# A minibinder against a Methylophaga DUF6782 domain-containing protein

The starting design is a 63-residue minibinder that lays its N-terminal loop, three strands and first helix against a DUF6782 domain-containing protein from Methylophaga.

Target sequence: MQEIIGTLLLMAVNFSQYDMPEQHPLIEAVNHQQLIDTLCEGKECNALAYYDDKKNTIFYDDKLTKDSMIAQGYIVHEMVHFLQYQHDAVIEEPDCKQRMLLEREAYQVQQRFLRSHHIMTYDVDMAIRLLSGVCSR

Starting binder: QFFRIMLELDDPPGISIDDVVSELERLLKEGFTEESKKELKRKFGDNVDVEVYKNGNVRLRVR

Folding the sequences together gives this model.
Amino acid sequence: MQEIIGTLLLMAVNFSQYDMPEQHPLIEAVNHQQLIDTLCEGKECNALAYYDDKKNTIFYDDKLTKDSMIAQGYIVHEMVHFLQYQHDAVIEEPDCKQRMLLEREAYQVQQRFLRSHHIMTYDVDMAIRLLSGVCSR
Amino acid sequence: QFFRIMLELDDPPGISIDDVVSELERLLKEGFTEESKKELKRKFGDNVDVEVYKNGNVRLRVR
């Protein structure tokens, strides 16, 4: 993944409304257990990547290979979160709707990236549908 | 700090993924509870497993 980080950032920029920033994120492969502990309260889940703004680092599952466009799509998604921080799109304490819209933006960029490579986006489409419901009442 | 929607969709026979997602979307909008989880299990059986975490993340497994 490290070898293509610049290309993936360019893809995220091109499919988003953000300008290319002067900085780029760090990227680090981690075992799946670290992702489960961070995102799923230690319970089994299919968490594959996340962006940590305090470390300016994208952590990704060490089973993701740079040869997979689907794997690259997970990194492009996290690149959008990096871009959101670089352009001050994330306020200090975002409410539920603000968080939902930021996440939807990242899924939409991932969706455009996959479609540009002729990859079916069924799972991303379903994630966007479910995301519309996370801010109930 | 960001939501995650984690999908594990195996497309088993006899289950419409679109129907599961439509029902889960409705239940999330109504405020997801343990009764919501039981309703999904009654409708779709043991092939469907949903978790909504304290941080707002959602896992949907269909096997």
């Amino acid at each position: 993944m490290q070898e293509i980080i610049g290309t993936l950032l360019l893809m995220a920029v091109n499919f988003s409304q953000y300008d290319m920033p002067e900085q780029h994120p760090l990227i680090e492969a981690v075992n799946h257990q670290q992702l489960i502990d961070t995102l799923c309260e230690g319970k089994e889940c299919n968490a594959l990547a996340y962006y940590d703004d305090k470390k300016n680092t994208i952590f990704y599952d060490d089973k993701l290979t740079k040869d997979s466009m689907i794997a690259q799509g997970y990194i492009v998604h996290e690149m959008v979160h990096f871009l959101q921080y670089q352009h001050d799109a994330v306020i200090e304490e975002p409410d539920c709707k603000q968080r939902m819209l930021l996440e939807r933006e990242a899924y939409q960029v991932q969706q455009r990236f996959l479609r540009s490579h002729h990859i079916m986006t069924y799972d991303v489409d379903m994630a966007i549908r479910l995301l519309s419901g996370v801010c109930s009442r | 700090q960001f939501f995650r929607i984690m999908l594990e969709l195996d497309d088993p026979p006899g289950i419409s993924i679109d129907d599961v997602v439509s029902e889960l979307e409705r239940l999330l909008k109504e405020g997801f509870t343990e009764e919501s989880k039981k309703e999904l299990k009654r409708k779709f059986g043991d092939n469907v497993d949903v978790e909504v975490y304290k941080n707002g993340n959602v896992r949907l497994r269909v096997r």

The binder's Phe2 and Phe3 rest on target helices, and its Arg4 pairs with the target's Glu78 and Glu103. Next along the first strand, Ile5 lies against the target's Tyr107, Ala127, Leu130 and Leu131. The binder's first helix runs past target Arg129 and Leu130, while its other two strands meet the target segment from Leu39 to Cys45. All structures and effects described here come from computational prediction, not measurement.

1. Once Ile5Lys is made, the predicted interaction is severely undermined. Isoleucine fills the largely nonpolar patch formed by the target's Tyr107, Ala127, Leu130 and Leu131, and with lysine the binder can no longer be placed reliably. Burying a charge there is probably too costly, and the starting design remains the baseline.

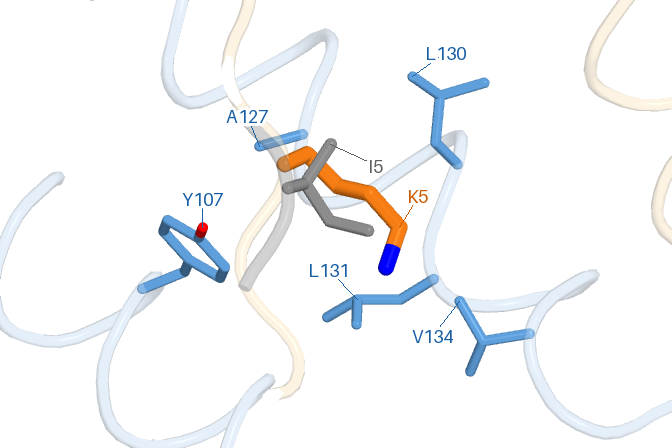
Ile5Lys, with the old side chain in gray, the new one in orange, and target residues Tyr107, Ala127, Leu130, Leu131 and Val134 in blue. Here and below, any dashes link polar atoms that lie close in one sampled model; the text goes by what most predictions agree on, which may be fewer bonds.

2. I'd call Glu25Leu a winner for predicted binding. On the binder's first helix, glutamate makes a salt bridge to target Arg129 and a hydrogen bond to Ser132. Leucine trades both for packing against Arg129 and Leu130, which suggests that covering this surface is worth more than those polar bonds. The swap enters the baseline.

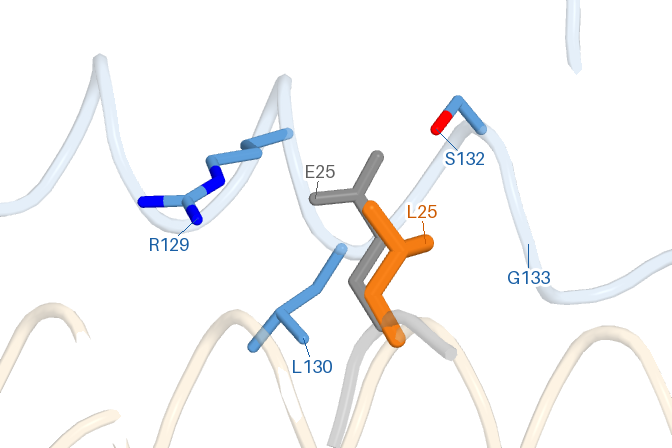
Glu25Leu beside target Arg129, Leu130, Ser132 and Gly133.

3. Leu25Ala is likely a setback. Alanine only grazes the target's Arg129, Leu130 and Gly133, and new backbone hydrogen bonds elsewhere on the binder's helix do not make up for it. The previous gain therefore seems to depend on leucine's nonpolar bulk, and leucine stays.

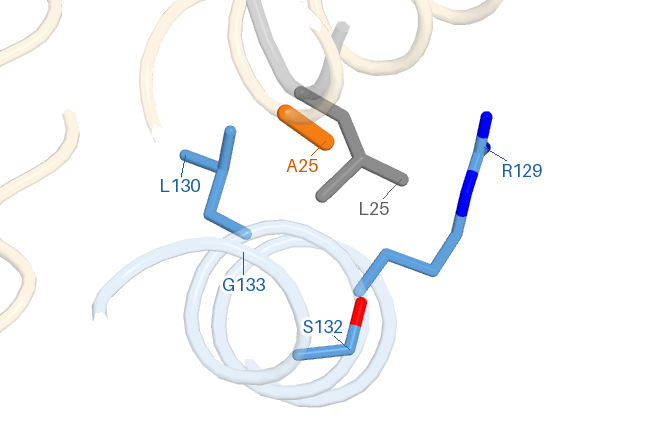
Leu25Ala with target Arg129, Leu130, Ser132 and Gly133.

4. Once Leu9Tyr, Leu24Val and Tyr53Thr are made, the modelled interaction stays about level with the baseline. On the first strand, Tyr9 gains a hydrogen bond to target Asp123 and leans on Met126, while Val24 keeps the helix's contact with target Leu130. On the second strand, Thr53 loses the target's Cys40, Glu41 and Lys43, and the binder's Arg4 also drops its salt bridges. Gains may be cancelling losses, and none of the swaps is kept.

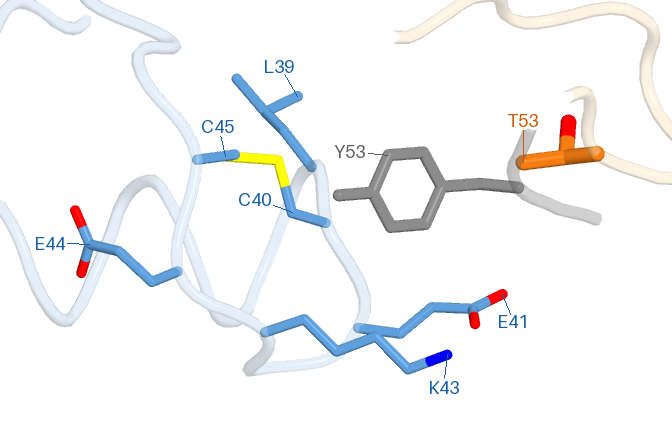
Tyr53Thr near target Cys40, Glu41 and Lys43.

5. I'd call Asp18Glu a predicted winner. Both acids form a salt bridge from the binder's first helix to target Arg129, and elsewhere the binder's Arg61 loses its bridge to target Glu44, so the contacts alone don't explain the gain. Perhaps the extra methylene lets the charges meet with less strain. Glu18 is carried forward.

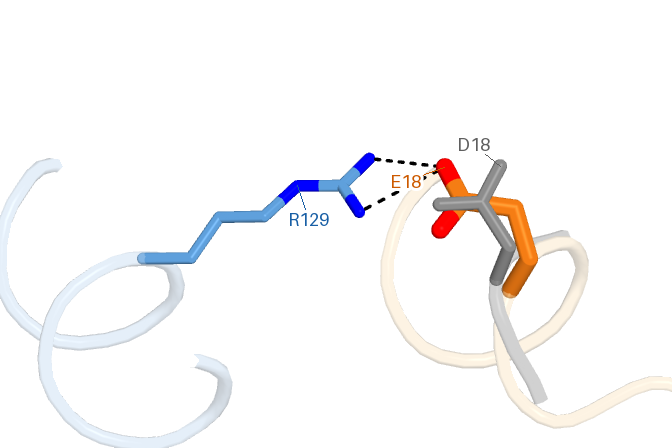
Asp18Glu with target Arg129.

6. Ile5Val is likely a setback. Valine preserves the backbone hydrogen bond to target Tyr107 and still meets Ala127, Leu130 and Leu131, but it no longer packs against the tyrosine. The site appears sensitive to the loss of a single carbon, and isoleucine stays.

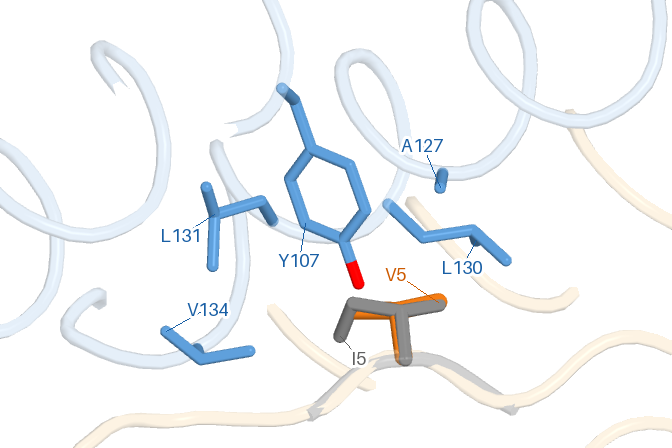
Ile5Val among target Tyr107, Ala127, Leu130 and Leu131.

7. With Phe3Trp, Arg4Met and Lys29Ile in place, the computed interaction is badly weakened. In the N-terminal loop, Trp3 loses phenylalanine's contacts with target Met100 and Leu131. Met4 still touches target Leu39 but gives up the salt bridges to Glu78 and Glu103 and the hydrogen bonds to His77 and His81. On the helix, Ile29 only brushes target Gly133. The binder's Phe2 also leaves target His81 and Tyr85, hinting at a displaced loop, but no single swap can be blamed. All three are dropped.

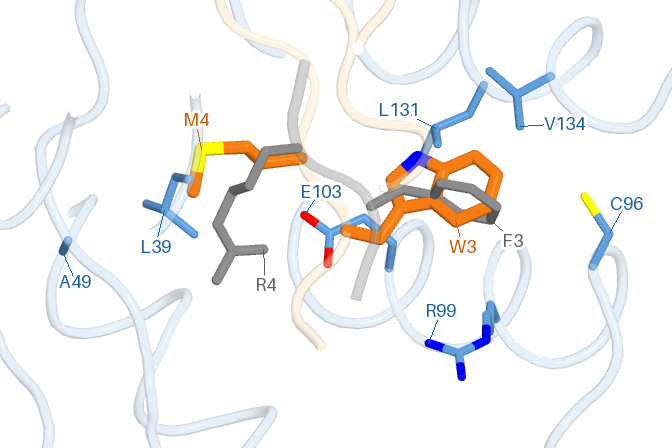
Phe3Trp and Arg4Met with target Leu39, Cys96, Arg99, Glu103, Leu131 and Val134.

8. I'd call Ile5Lys, Glu30Thr and Glu51Trp together a heavy loser for predicted binding. No dependable arrangement of the complex emerges. Beforehand, Glu30 on the helix and Glu51 on the second strand merely skim target Ser136 and Lys43, respectively. Ile5Lys did the same damage alone, so it is probably sufficient here, and we learn little about the other two. The baseline holds.

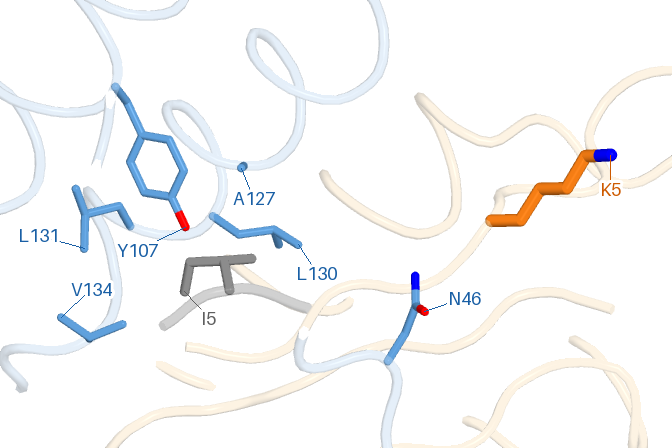
Ile5Lys, with the variant laid onto the earlier design's pose, near target Tyr107, Ala127, Leu130 and Leu131.

9. Arg59Ile is likely a step backward. From the third strand, arginine hydrogen-bonds to the backbone of target Glu44 and lies against Glu44 and Cys45. Isoleucine keeps only Cys45, and the binder's Tyr53 slips off target Cys40 and Glu41. Although binder Arg61 picks up the backbone bond, this target loop seems to prefer a long hydrogen-bond donor at position 59, and arginine is retained.

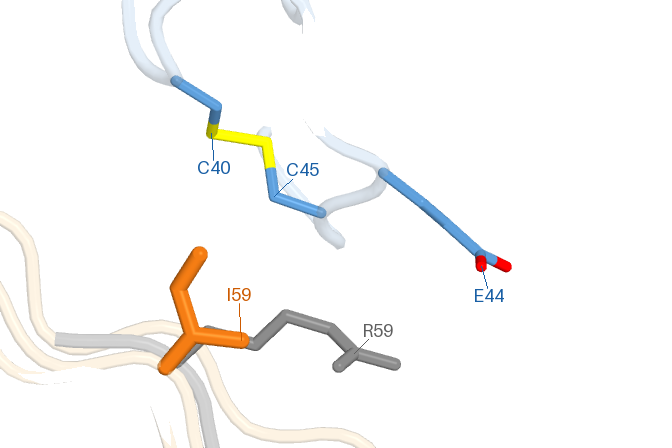
Arg59Ile beside target Cys40, Glu44 and Cys45.

10. Once Phe2Pro, Arg4Lys and Met6Leu are made, predicted binding is essentially preserved. Pro2 keeps target His81 and adds Glu103, but loses Tyr85, Val90 and Leu102. Lys4 holds the salt bridge to target Glu78, loses the one to Glu103, and finds Tyr50 and the Ala49 backbone. Leu6 retains target Cys45 and Ala47 while releasing Cys40 and Asn46. This end of the binder can apparently settle in more than one way, but the swaps are not adopted.

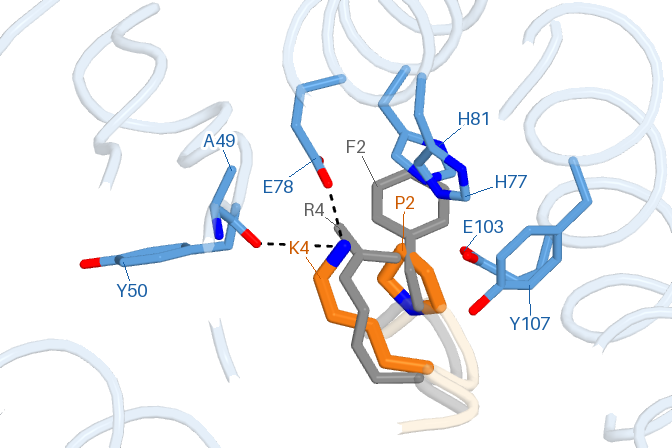
Arg4Lys and Phe2Pro with target Ala49, Tyr50, Glu78, His81 and Glu103.

11. I'd expect Glu8Ala, Leu9Met and Leu60His to be a major loser for binding. The original strand residues sit at the margins: Glu8 grazes target Asn46, Leu9 rests on target Tyr122, and Leu60 scarcely reaches target Leu130. Such modest contacts don't explain why the variant has no trustworthy placement. A polar histidine at position 60 might disturb the binder's own core, but that swap is not isolated. None is kept.

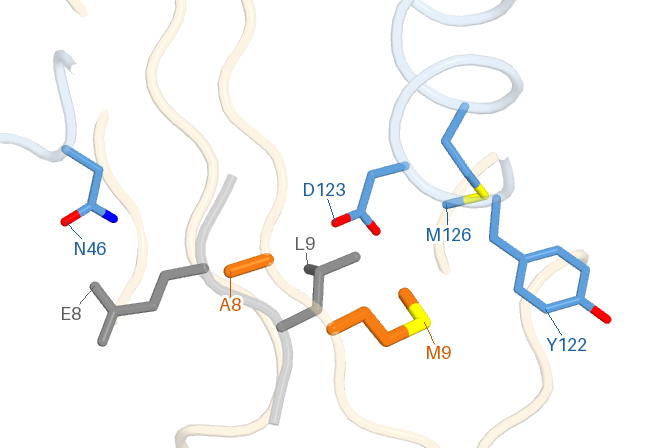
Leu9Met and Glu8Ala near target Asn46, Tyr122, Asp123 and Met126.

12. The combination of Arg4Ala, Lys37Glu and Tyr53Phe is likely an improvement. Ala4 surrenders arginine's bonds to the target's His77, Glu78, His81 and Glu103, while the binder's Gln1 gains hydrogen bonds to target Glu78 and the Ala49 backbone, perhaps using the vacated space. Phe53 covers target Cys40, Glu41 and Lys43 as tyrosine did, so those contacts need no hydroxyl. Position 37, on the second helix, makes no lasting target contact either way. The credit can't be divided, and all three join the baseline.

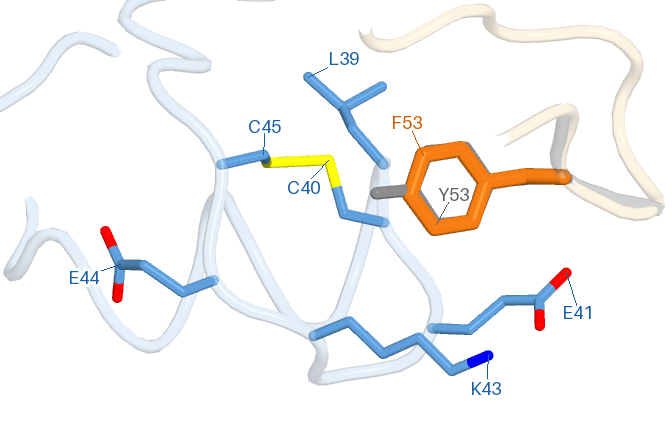
Tyr53Phe beside target Cys40, Glu41 and Lys43.

13. Once Ile5Ala is made, the modelled interaction is sharply undermined. The backbone hydrogen bond to target Tyr107 survives, but the side chain now reaches only Leu130, and the binder's Gln1 loses its new hydrogen bonds. Taken with valine's milder loss, this suggests that the penalty grows as the patch is left emptier. Ile5 stays.

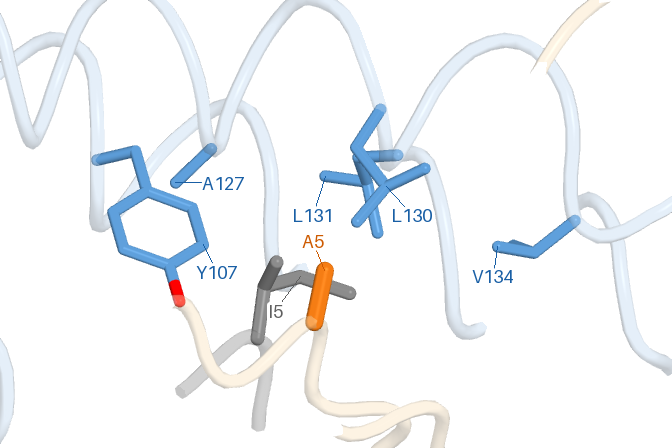
Ile5Ala among target Tyr107, Ala127, Leu130 and Leu131.

14. I'd call Phe53Val a big loser for predicted binding. Valine cannot sustain the ring's contacts with target Cys40, Glu41 and Lys43, and even the backbone bond from binder Ile5 to target Tyr107 disappears. Lost reach is a plausible cause, although the similarly small threonine was tolerated in step 4, where companion swaps or the different baseline may have compensated. Phe53 remains.

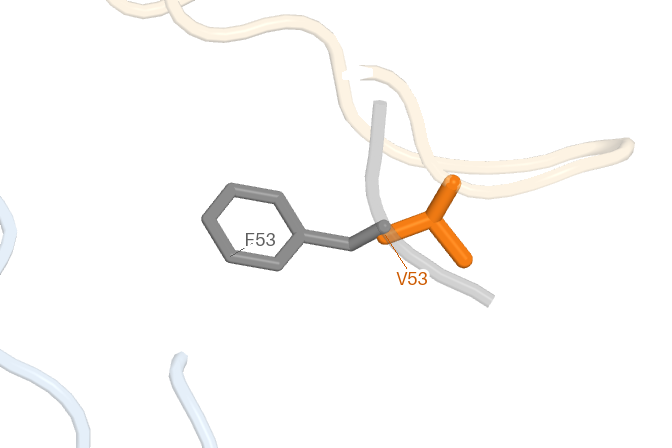
Phe53Val, with the old binder laid onto the new pose and no target residue close enough to be drawn.

15. Together, Phe3Ser, Leu7Gln and Ser22Gln are likely a large setback. Ser3 forfeits the ring's packing across the target's Arg99, Met100, Glu103, Leu131 and Val134. On the first strand, Gln7 keeps leucine's contacts and adds a hydrogen bond to the backbone of target Asp123, while Gln22 loses serine's bond from the helix to target Arg129. I suspect the missing ring most, though it is not tested alone. The baseline is unchanged.

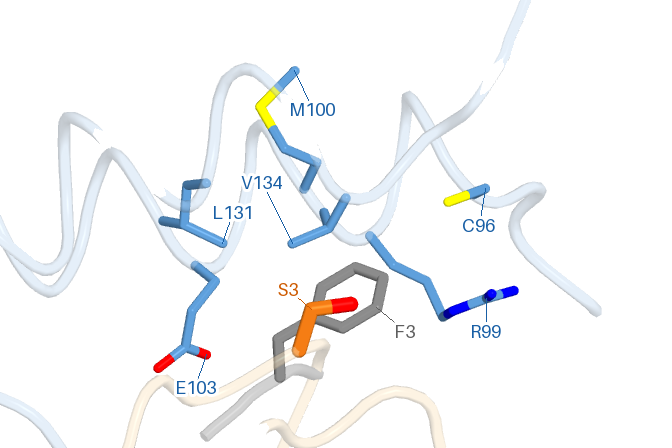
Phe3Ser with target Arg99, Met100, Glu103, Leu131 and Val134.

16. With Phe53Leu in place, the predicted interaction is weakened. Leucine reaches target Cys40 and Glu41 but misses Lys43, and the binder's Asn55 and Arg61 lose their hydrogen bonds to the target backbone. On this baseline leucine falls between valine and phenylalanine, consistent with a surface that rewards broad coverage. The ring is kept.

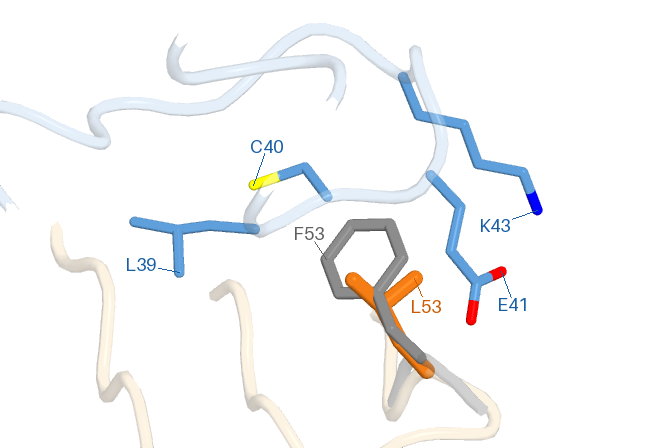
Phe53Leu beside target Leu39, Cys40, Glu41 and Lys43.

17. I'd call Gln1Ser neutral for computed binding. At the binder's N-terminus, serine keeps the hydrogen bond to target Glu78, while losing the bond to the Ala49 backbone and the packing against Tyr50, Glu78 and His81. Those extra contacts seem to add little, and the baseline keeps glutamine.

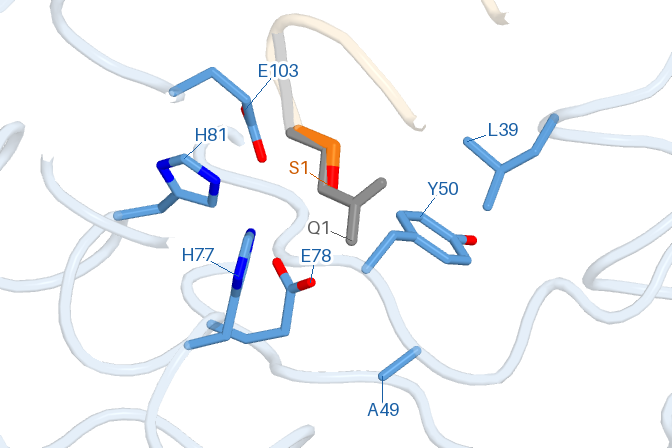
Gln1Ser with target Ala49, Tyr50, Glu78 and His81.

18. Gly31Ser is likely a serious setback. In the loop after the binder's first helix, both residues hardly meet target Ser136, so the local contact offers no explanation. Farther away, binder Glu18 loses its salt bridge to target Arg129, and binder Leu9 and Ile17 come off target Met126. Glycine may allow a backbone turn that positions the helix, and it stays.

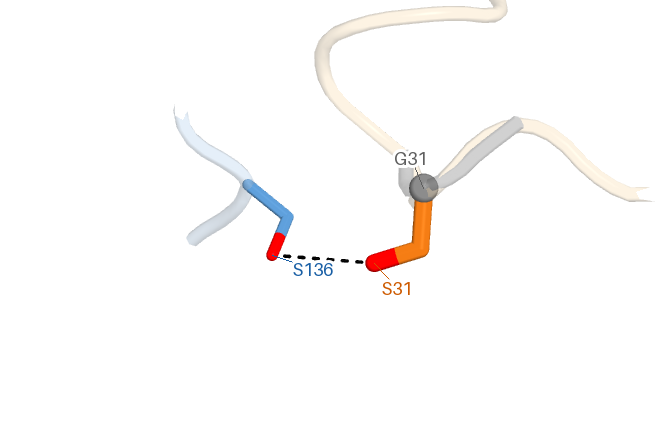
Gly31Ser near target Ser136.

19. Once Gly31Arg is made, the predicted interaction is undermined, though less than with serine. Arginine also only skirts target Ser136, and binder Leu9 and Ile17 again leave target Met126, but the Glu18 salt bridge survives. That both a small and a large side chain hurt points toward a need for glycine's backbone freedom. The swap is dropped.

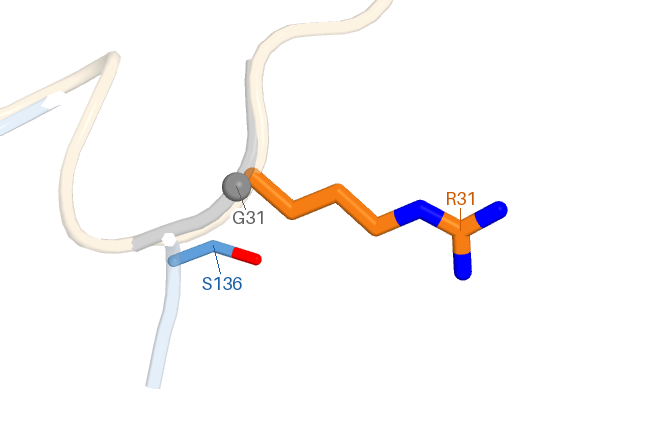
Gly31Arg near target Ser136.

The best design is the baseline reached in step 12, carrying Arg4Ala, Asp18Glu, Glu25Leu, Lys37Glu and Tyr53Phe. It is predicted to bind far better than the start, with a confidently modelled interface.

Final binder: QFFAIMLELDDPPGISIEDVVSELLRLLKEGFTEESEKELKRKFGDNVDVEVFKNGNVRLRVR

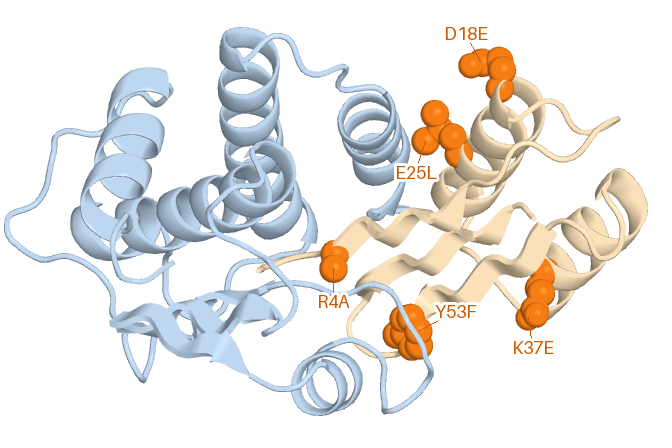
The whole final complex, with the target in pale blue, the binder in pale orange, and side chains that differ from the start as orange spheres.

Against this target, the predictions favor well-fitted nonpolar side chains. The clearest case is binder Ile5 against the target's Tyr107, Ala127, Leu130 and Leu131. They also favor leucine at binder position 25, over target Arg129 and Leu130, and an aromatic ring at 53, over target Cys40, Glu41 and Lys43. Binder Phe3 looks like another anchor, though it is only ever changed alongside other residues.

Among polar contacts, they favor binder Glu18 for target Arg129 and binder Arg59 for the backbone of target Glu44. Position 1 accepts glutamine or serine, and the salt bridges of binder Arg4 appear dispensable in some combinations. The changes to avoid, as modelled, are a positive charge or a shorter side chain at 5, trimming Leu25, an aliphatic residue at 53 or 59, and replacing Gly31, which seems to matter despite making almost no contact with the target.